# Redesigning a minibinder against a lipoate–protein ligase

The target was a lipoate–protein ligase from Euryarchaeota.

Target sequence: MIVEHKAKGGLIKFDIEIENSKIKDLKITGDFFIYPEDSVLDLENKLKAKTEKESIKAIEEFLSDVKAPGINLEDFRKIFKKAFEEKNVIQSD

Starting binder sequence: SLEEYKLILVDLWEEVIDIESVDEIREKADKLAKKRGVPKKIREKMIKILVLKSQGKSEPYKRNSLKAMKKILENN

Folding the sequences together gives this model.
């Protein structure tokens, strides 16, 4: 599932699989600047098996440890909300 | 080093992210990068990236824009 969000600091794109209301797999790409660059890969791994609420808490900690101009917690709240809402619609039966 | 230039590029973006004028972006970014010791040839490439980002015109095949610093240094 592909979801996108345009933040002030750049486009954020999730290629995300959700199973049982938890992240099964996630790839984060975009034209944002996040330093250290490799921290995004660590974030992807840390988010596996997390719910939406747990993911937001992990993002809060992540953003305190990196430089990410124009990318805030609210940007991640919006893109996670899109991802989990689309999954709920598809599997509401 | 590559990592230092990545950090400088991020710092420049933070300083110019709210600036609307391309000319002001170019002047401020060049001044700050020069103060950080960035060679002119590399500063010019950094500024081009920042202007494109400010206009929402980042190249689609360079979605991880910070990785662009590796290509800049490889061409020198």
């Amino acid at each position: 599932m592909i979801v996108e969000h345009k933040a002030k600091g750049g486009l954020i794109k999730f290629d995300i699989e959700i199973e049982n209301s938890k992240i099964k797999d996630l790839k984060i790409t975009g034209d944002f600047f996040i330093y250290p660059e490799d921290s995004v890969l660590d974030l992807e791994n840390k988010l596996k098996a997390k719910t939406e609420k747990e993911s937001i808490k992990a993002i809060e900690e992540f953003l305190s440890d990196v430089k990410a101009p124009g990318i805030n917690l609210e940007d991640f709240r919006k893109i996670f909300k899109k991802a989990f809402e689309e999954k709920n619609v598809i599997q509401s039966d | 080093s590559l990592e230092e230039y990545k950090l400088i590029l991020v710092d420049l973006w933070e300083e110019v992210i709210d600036i609307e004028s391309v000319d002001e972006i170019r002047e401020k970014a060049d001044k700050l990068a020069k103060k950080r010791g960035v060679p002119k040839k590399i500063r010019e490439k950094m500024i081009k990236i920042l202007v494109l980002k400010s206009q929402g015109k980042s190249e689609p095949y360079k979605r991880n824009s910070l990785k662009a610093m590796k290509k800049i240094l490889e061409n020198n």

All structures and binding outcomes described here were computed, not measured in an assay.

1. The binder changes K62->E and S65->G were expected to strengthen the complex, and this mutant became the parent, the design on which further changes were made. In helix 4, S65 had rested against target D31 and F33 and hydrogen-bonded to the D31 backbone. G65 instead formed a backbone-to-backbone hydrogen bond with target F32, perhaps because losing the side chain let the chains approach. Loop residue E62 only grazed target T29, though its contribution was not isolated.

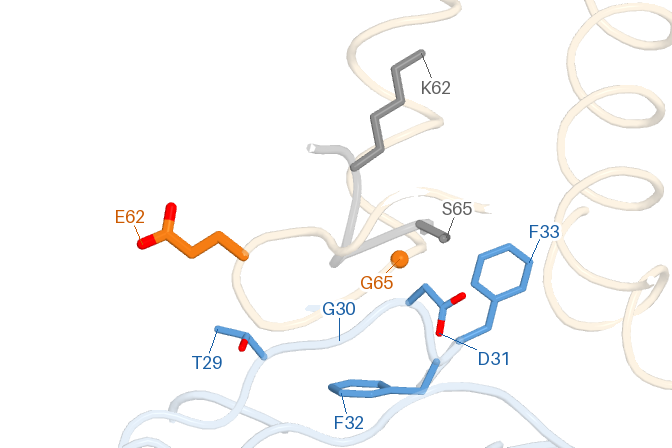
S65->G and K62->E near target T29, D31, F32 and F33, with old side chains gray, new ones orange and target residues blue. These views use one predicted model apiece and draw its polar contacts as dashes; the description keeps to bonds found in a majority of the models.

2. With D18->Y and G65->D, predicted target engagement was greatly reduced, and the parent was kept. Loop residue D18 had formed a salt bridge with target K8, whereas neutral tyrosine merely lay against it. D65 kept the backbone bond to target F32 but brought an acid against target D31, and binder Y61 lost its backbone bond to target G30. Lost attraction and new repulsion may both have contributed.

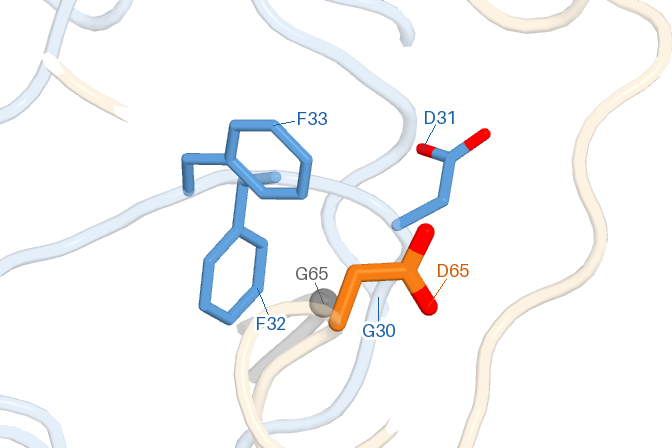
G65->D beside target G30, D31, F32 and F33.

3. After V10->E and K67->Y, the binder showed a large loss in predicted affinity, so neither was retained. In helix 1, V10 had nestled among target F33, Y35, K67 and P69, while the binder's own K67, in helix 4, only brushed target E37. The mutant could not be placed reliably, but burying a charge in that largely nonpolar patch was a plausible cost.

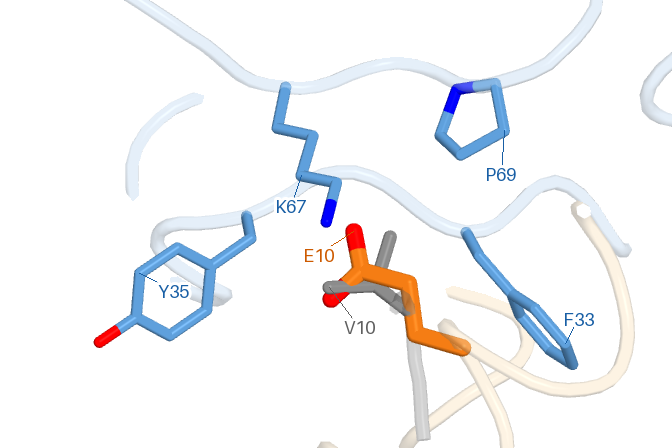
V10->E with target F33, Y35, K67 and P69.

4. The mutant carrying V10->W and K67->R was classed as strongly affinity-lowering in the prediction and was discarded. Again, no dependable binding arrangement emerged. Arginine preserved the charge near target E37, whereas tryptophan, although nonpolar, may have been too large for the space valine had occupied.

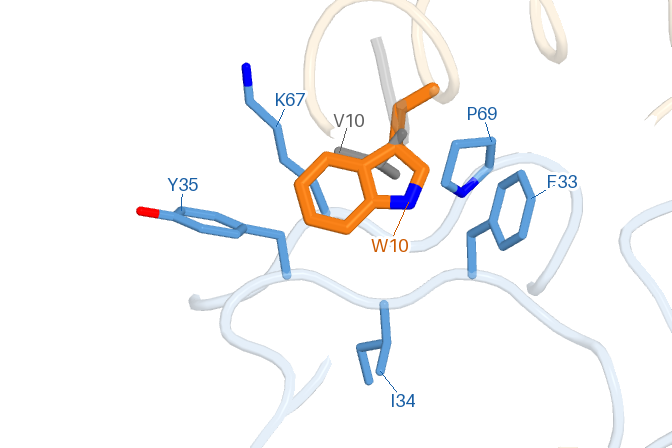
V10->W with target F33, I34, Y35, K67 and P69.

5. The loop changes S58->L, P60->A and R63->P were expected to leave the complex about as stable, and the parent stayed. L58 traded a hydrogen bond to target D31 for contact with F33, and A60 settled against target G30. P63 gave up a salt bridge with target E44 but escaped the like charge of K27, and it touched E37, V40 and L41. Binder E62 gained a salt bridge with target K27 while several contacts elsewhere lapsed, so gains and losses may have cancelled.

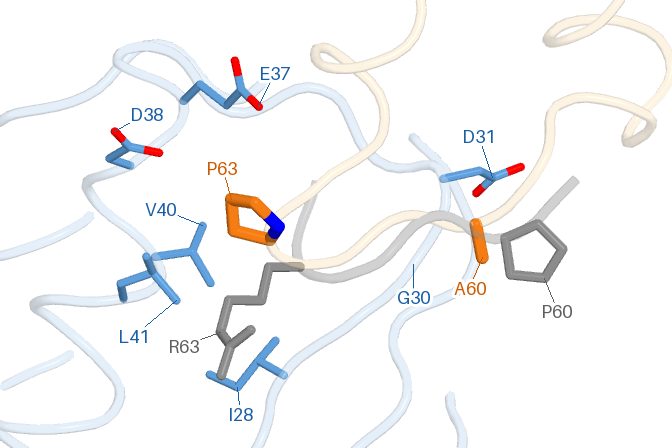
R63->P and P60->A near target G30, E37, V40 and L41.

6. D11->Q and K53->R reduced modelled target engagement and were dropped. In helix 1, Q11 still touched target K67 but lacked aspartate's salt bridge to it. In helix 3, R53 kept lysine's hydrogen bonds to the backbone of target G9 and D31 and its contact with F33, yet lost the salt bridge to D31. Weaker charge pairing was a likely explanation.

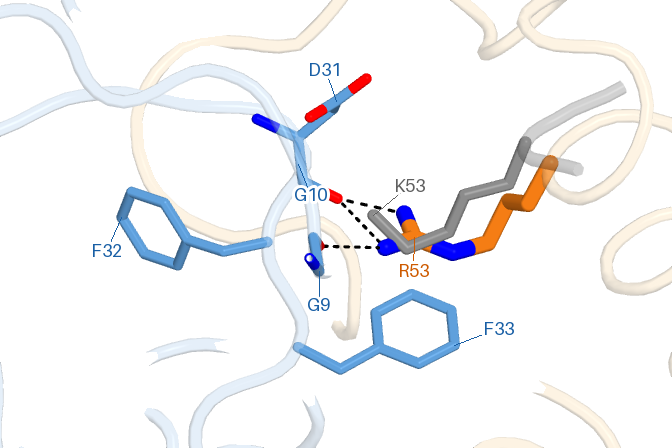
K53->R beside target G9, D31 and F33.

7. After K6->E, L7->D, D18->Y and R63->Y, computed affinity fell below that of the parent, which was kept. Reversing the charge at position 6 in helix 1 turned a salt bridge with target E37 into a like-charge encounter. Y18 and Y63 forfeited salt bridges to target K8 and E44, respectively. D7 gained one with target K67, apparently too little to compensate.

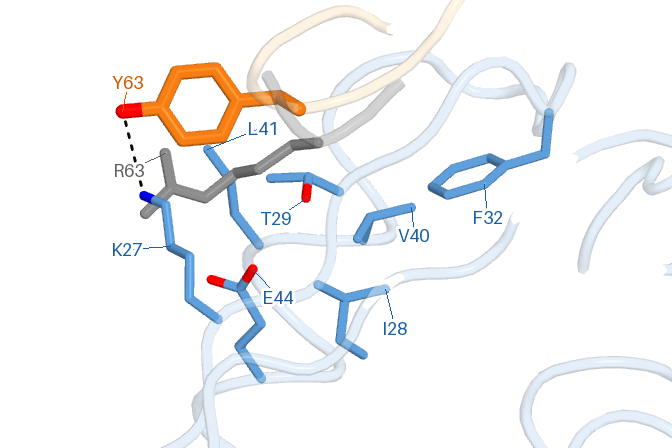
R63->Y with target K27, T29, L41 and E44.

8. The combination of L7->W, L66->H and K67->R was predicted to be strongly affinity-lowering and was set aside. W7 touched target Y35 and K67 as leucine had, but binder V10 lost its contact with Y35. In helix 4, H66 put a more polar group against target F33 and Y35, and R67 made no lasting contact. Crowding or a poorer nonpolar match may have mattered, though the contacts did not clearly explain so large a drop.

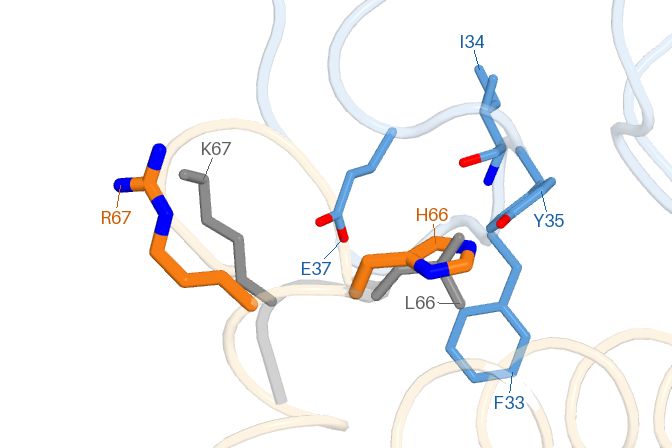
L66->H and K67->R near target F33, Y35 and E37.

9. E3->M and W13->S, both in helix 1, were expected to weaken the complex and were not adopted. Position 3 only skimmed target Y35 before and after. W13 had spanned target G9, F33 and P69, whereas serine reached only F33 and P69, and binder V10 lost contact with F33. Removing the broad indole ring probably left this nonpolar surface less well covered.

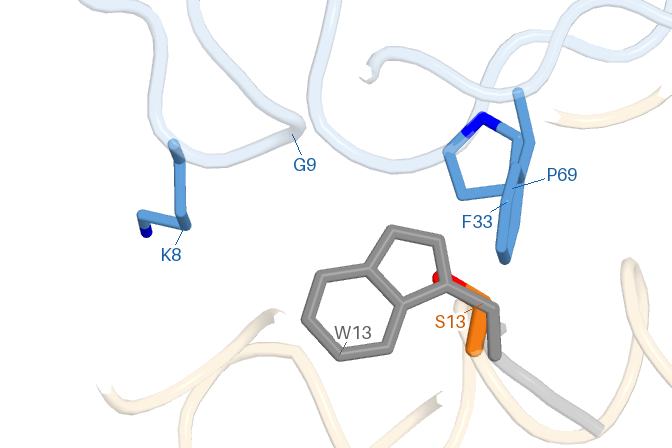
W13->S beside target G9, F33 and P69.

10. With D11->N, L50->R, E62->W and K67->I, predicted engagement was far below the parent's, and the mutant was discarded. Its position on the target was too uncertain to assign contacts. Of the replaced residues, only D11 had made a substantial interaction, a salt bridge with target K67 that asparagine could not reproduce. New charge or bulk at the other sites may also have interfered.

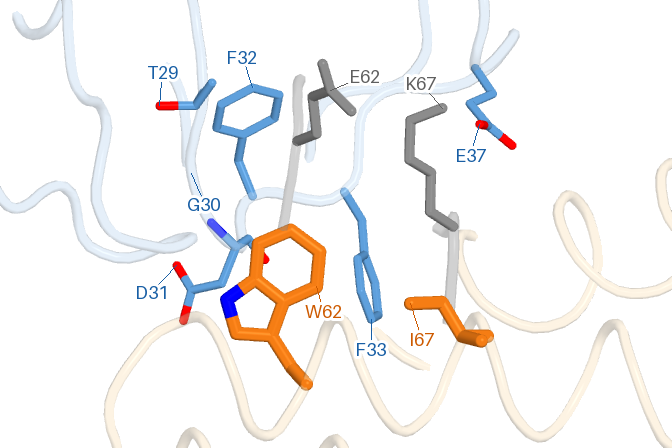
E62->W and K67->I, with the mutant laid onto the parent's pose, near target T29, D31 and E37.

11. After L50->M and N64->Y, the binder showed a large loss in modelled affinity, leaving the parent in place. Loop residue N64 had lain against target F32, I34 and E37 and hydrogen-bonded to the backbone of I34 and E37. Tyrosine kept only a contact with E37, suggesting that this site suited a compact amide. M50, in helix 3, lost just a marginal contact with target F33.

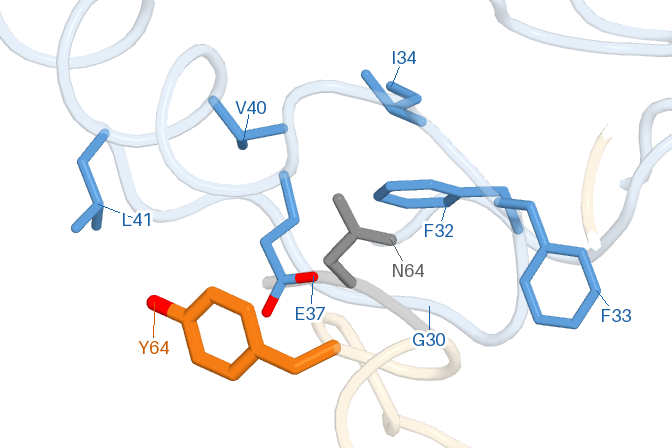
N64->Y with target F32, I34 and E37.

12. The mutant with L7->A, D18->N and R63->L was computed to be strongly affinity-lowering and was dropped. A7 still met target Y35 but no longer reached target K67, and N18 lost the salt bridge to target K8. L63 made no lasting contact where arginine had engaged target L41 and E44. These losses apparently outweighed a new salt bridge between binder E14 and target K67.

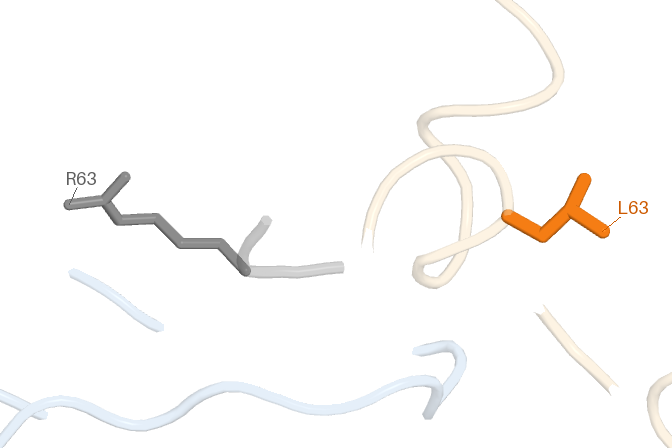
R63->L, with the parent laid onto the mutant's pose and no target residue near enough to draw.

13. E14->L and K67->T were expected to weaken the complex, so the parent remained. In helix 1, L14 lay against target P69 just as glutamate had. T67 gained a hydrogen bond to target E37, while binder K6 lost its close packing with that residue. These small shifts offered no clear explanation.

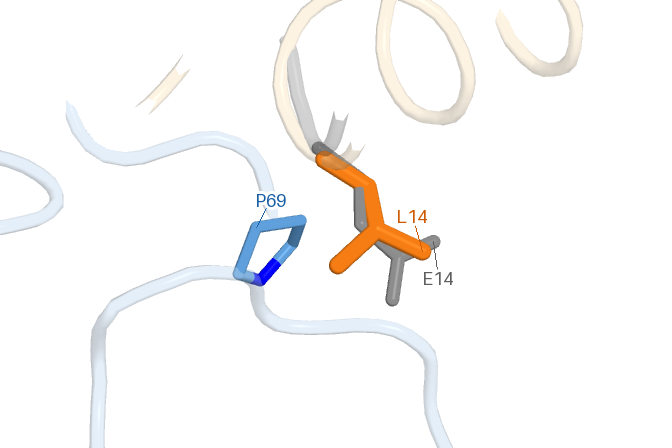
E14->L beside target P69.

14. K40->E, P60->A, R63->P and K67->R improved predicted engagement, and this mutant became the parent. A60 rested on target G30, and P63 met target E37 and L41, losing both the E44 salt bridge and the repulsion from K27. R67 formed a salt bridge with target E37, which lysine had scarcely reached, while E40 in helix 3 made no lasting contact. Since A60 and P63 had also appeared in the neutral mutant 5, the new bridge may have helped, although no change was isolated. R67 had not rescued mutants 4 and 8, so any benefit seemed to depend on context.

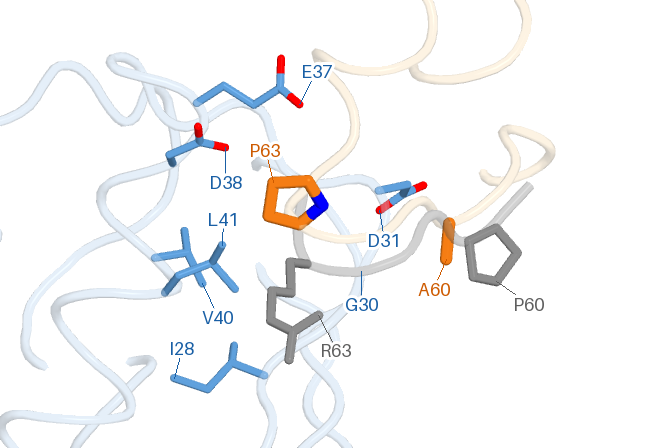
R63->P and P60->A with target G30, D31, E37 and L41.

15. After S58->L, E59->P and Y61->D, the binder showed a gain in predicted affinity and became the new parent. L58 again exchanged a hydrogen bond to target D31 for nonpolar contact with F33, while P59 and D61 only grazed the target. Position 61 lost its backbone hydrogen bond to target G30, but binder A60 and E62 now bonded to that backbone. Proline may have helped shape the loop for pairing with the target strand.

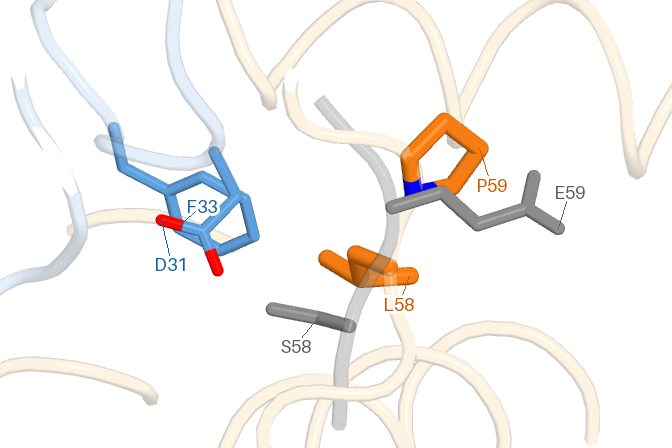
S58->L and E59->P beside target D31 and F33.

16. The mutant bearing E14->V, K53->Y, L58->R and L66->E was predicted to be strongly affinity-lowering and was rejected. No reliable complex could be modelled. Tyrosine was unlikely to reproduce the bonds from K53 to the backbone of target G9 and D31. R58 and E66 also put charges where leucines had covered target F33 and, for L66, Y35.

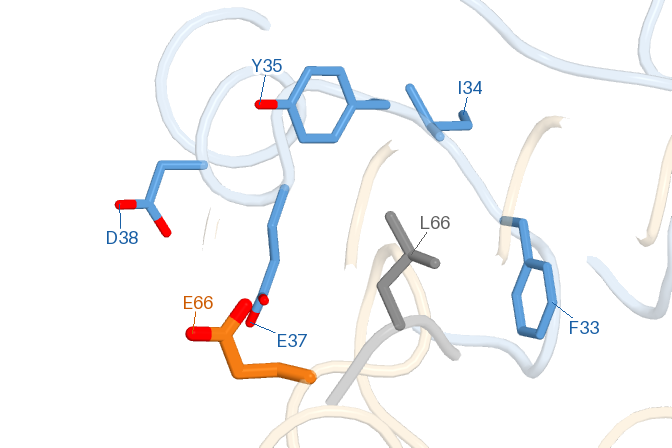
L66->E, with the mutant laid onto the parent's pose, near target F33, Y35 and E37.

The best design was mutant 15, which combined K40->E, S58->L, E59->P, P60->A, Y61->D, K62->E, R63->P, S65->G and K67->R. It was predicted to bind far better than the starting design, and its interface was modelled with confidence.

Final binder sequence: SLEEYKLILVDLWEEVIDIESVDEIREKADKLAKKRGVPEKIREKMIKILVLKSQGKLPADEPNGLRAMKKILENN

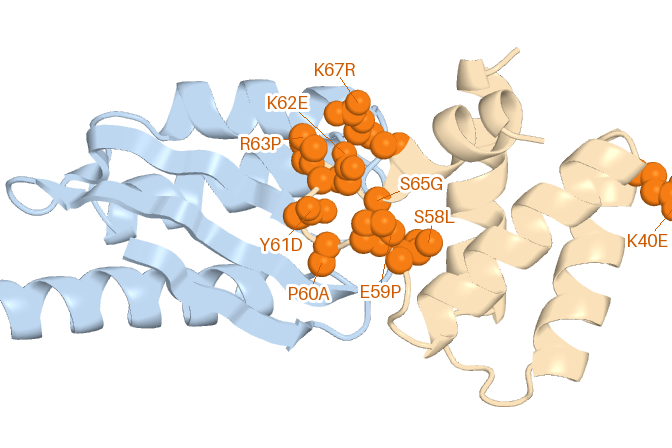
The whole final complex, with the target pale blue, the binder pale orange and side chains that differ from the start shown as orange spheres.

For this target, the predictions favored nonpolar cover over target F33, Y35 and P69, supplied by binder L7, L9, a compact V10, a broad W13, L58 and L66. Around this patch they favored complementary charges, with binder K6 facing target E37, binder D11 facing target K67, and binder D18 facing target K8. They also favored hydrogen bonds to the target backbone, from the side chains of binder K53 and N64 and from the main chain of A60, E62 and G65. Because changes came in groups, individual preferences remained inferences. The disfavored mutants suggested avoiding charge or bulk at binder position 10, an acid at 6 or 65, a small residue at 13, a large ring at 64, polar residues at 66, and loss of the acids at 11 and 18.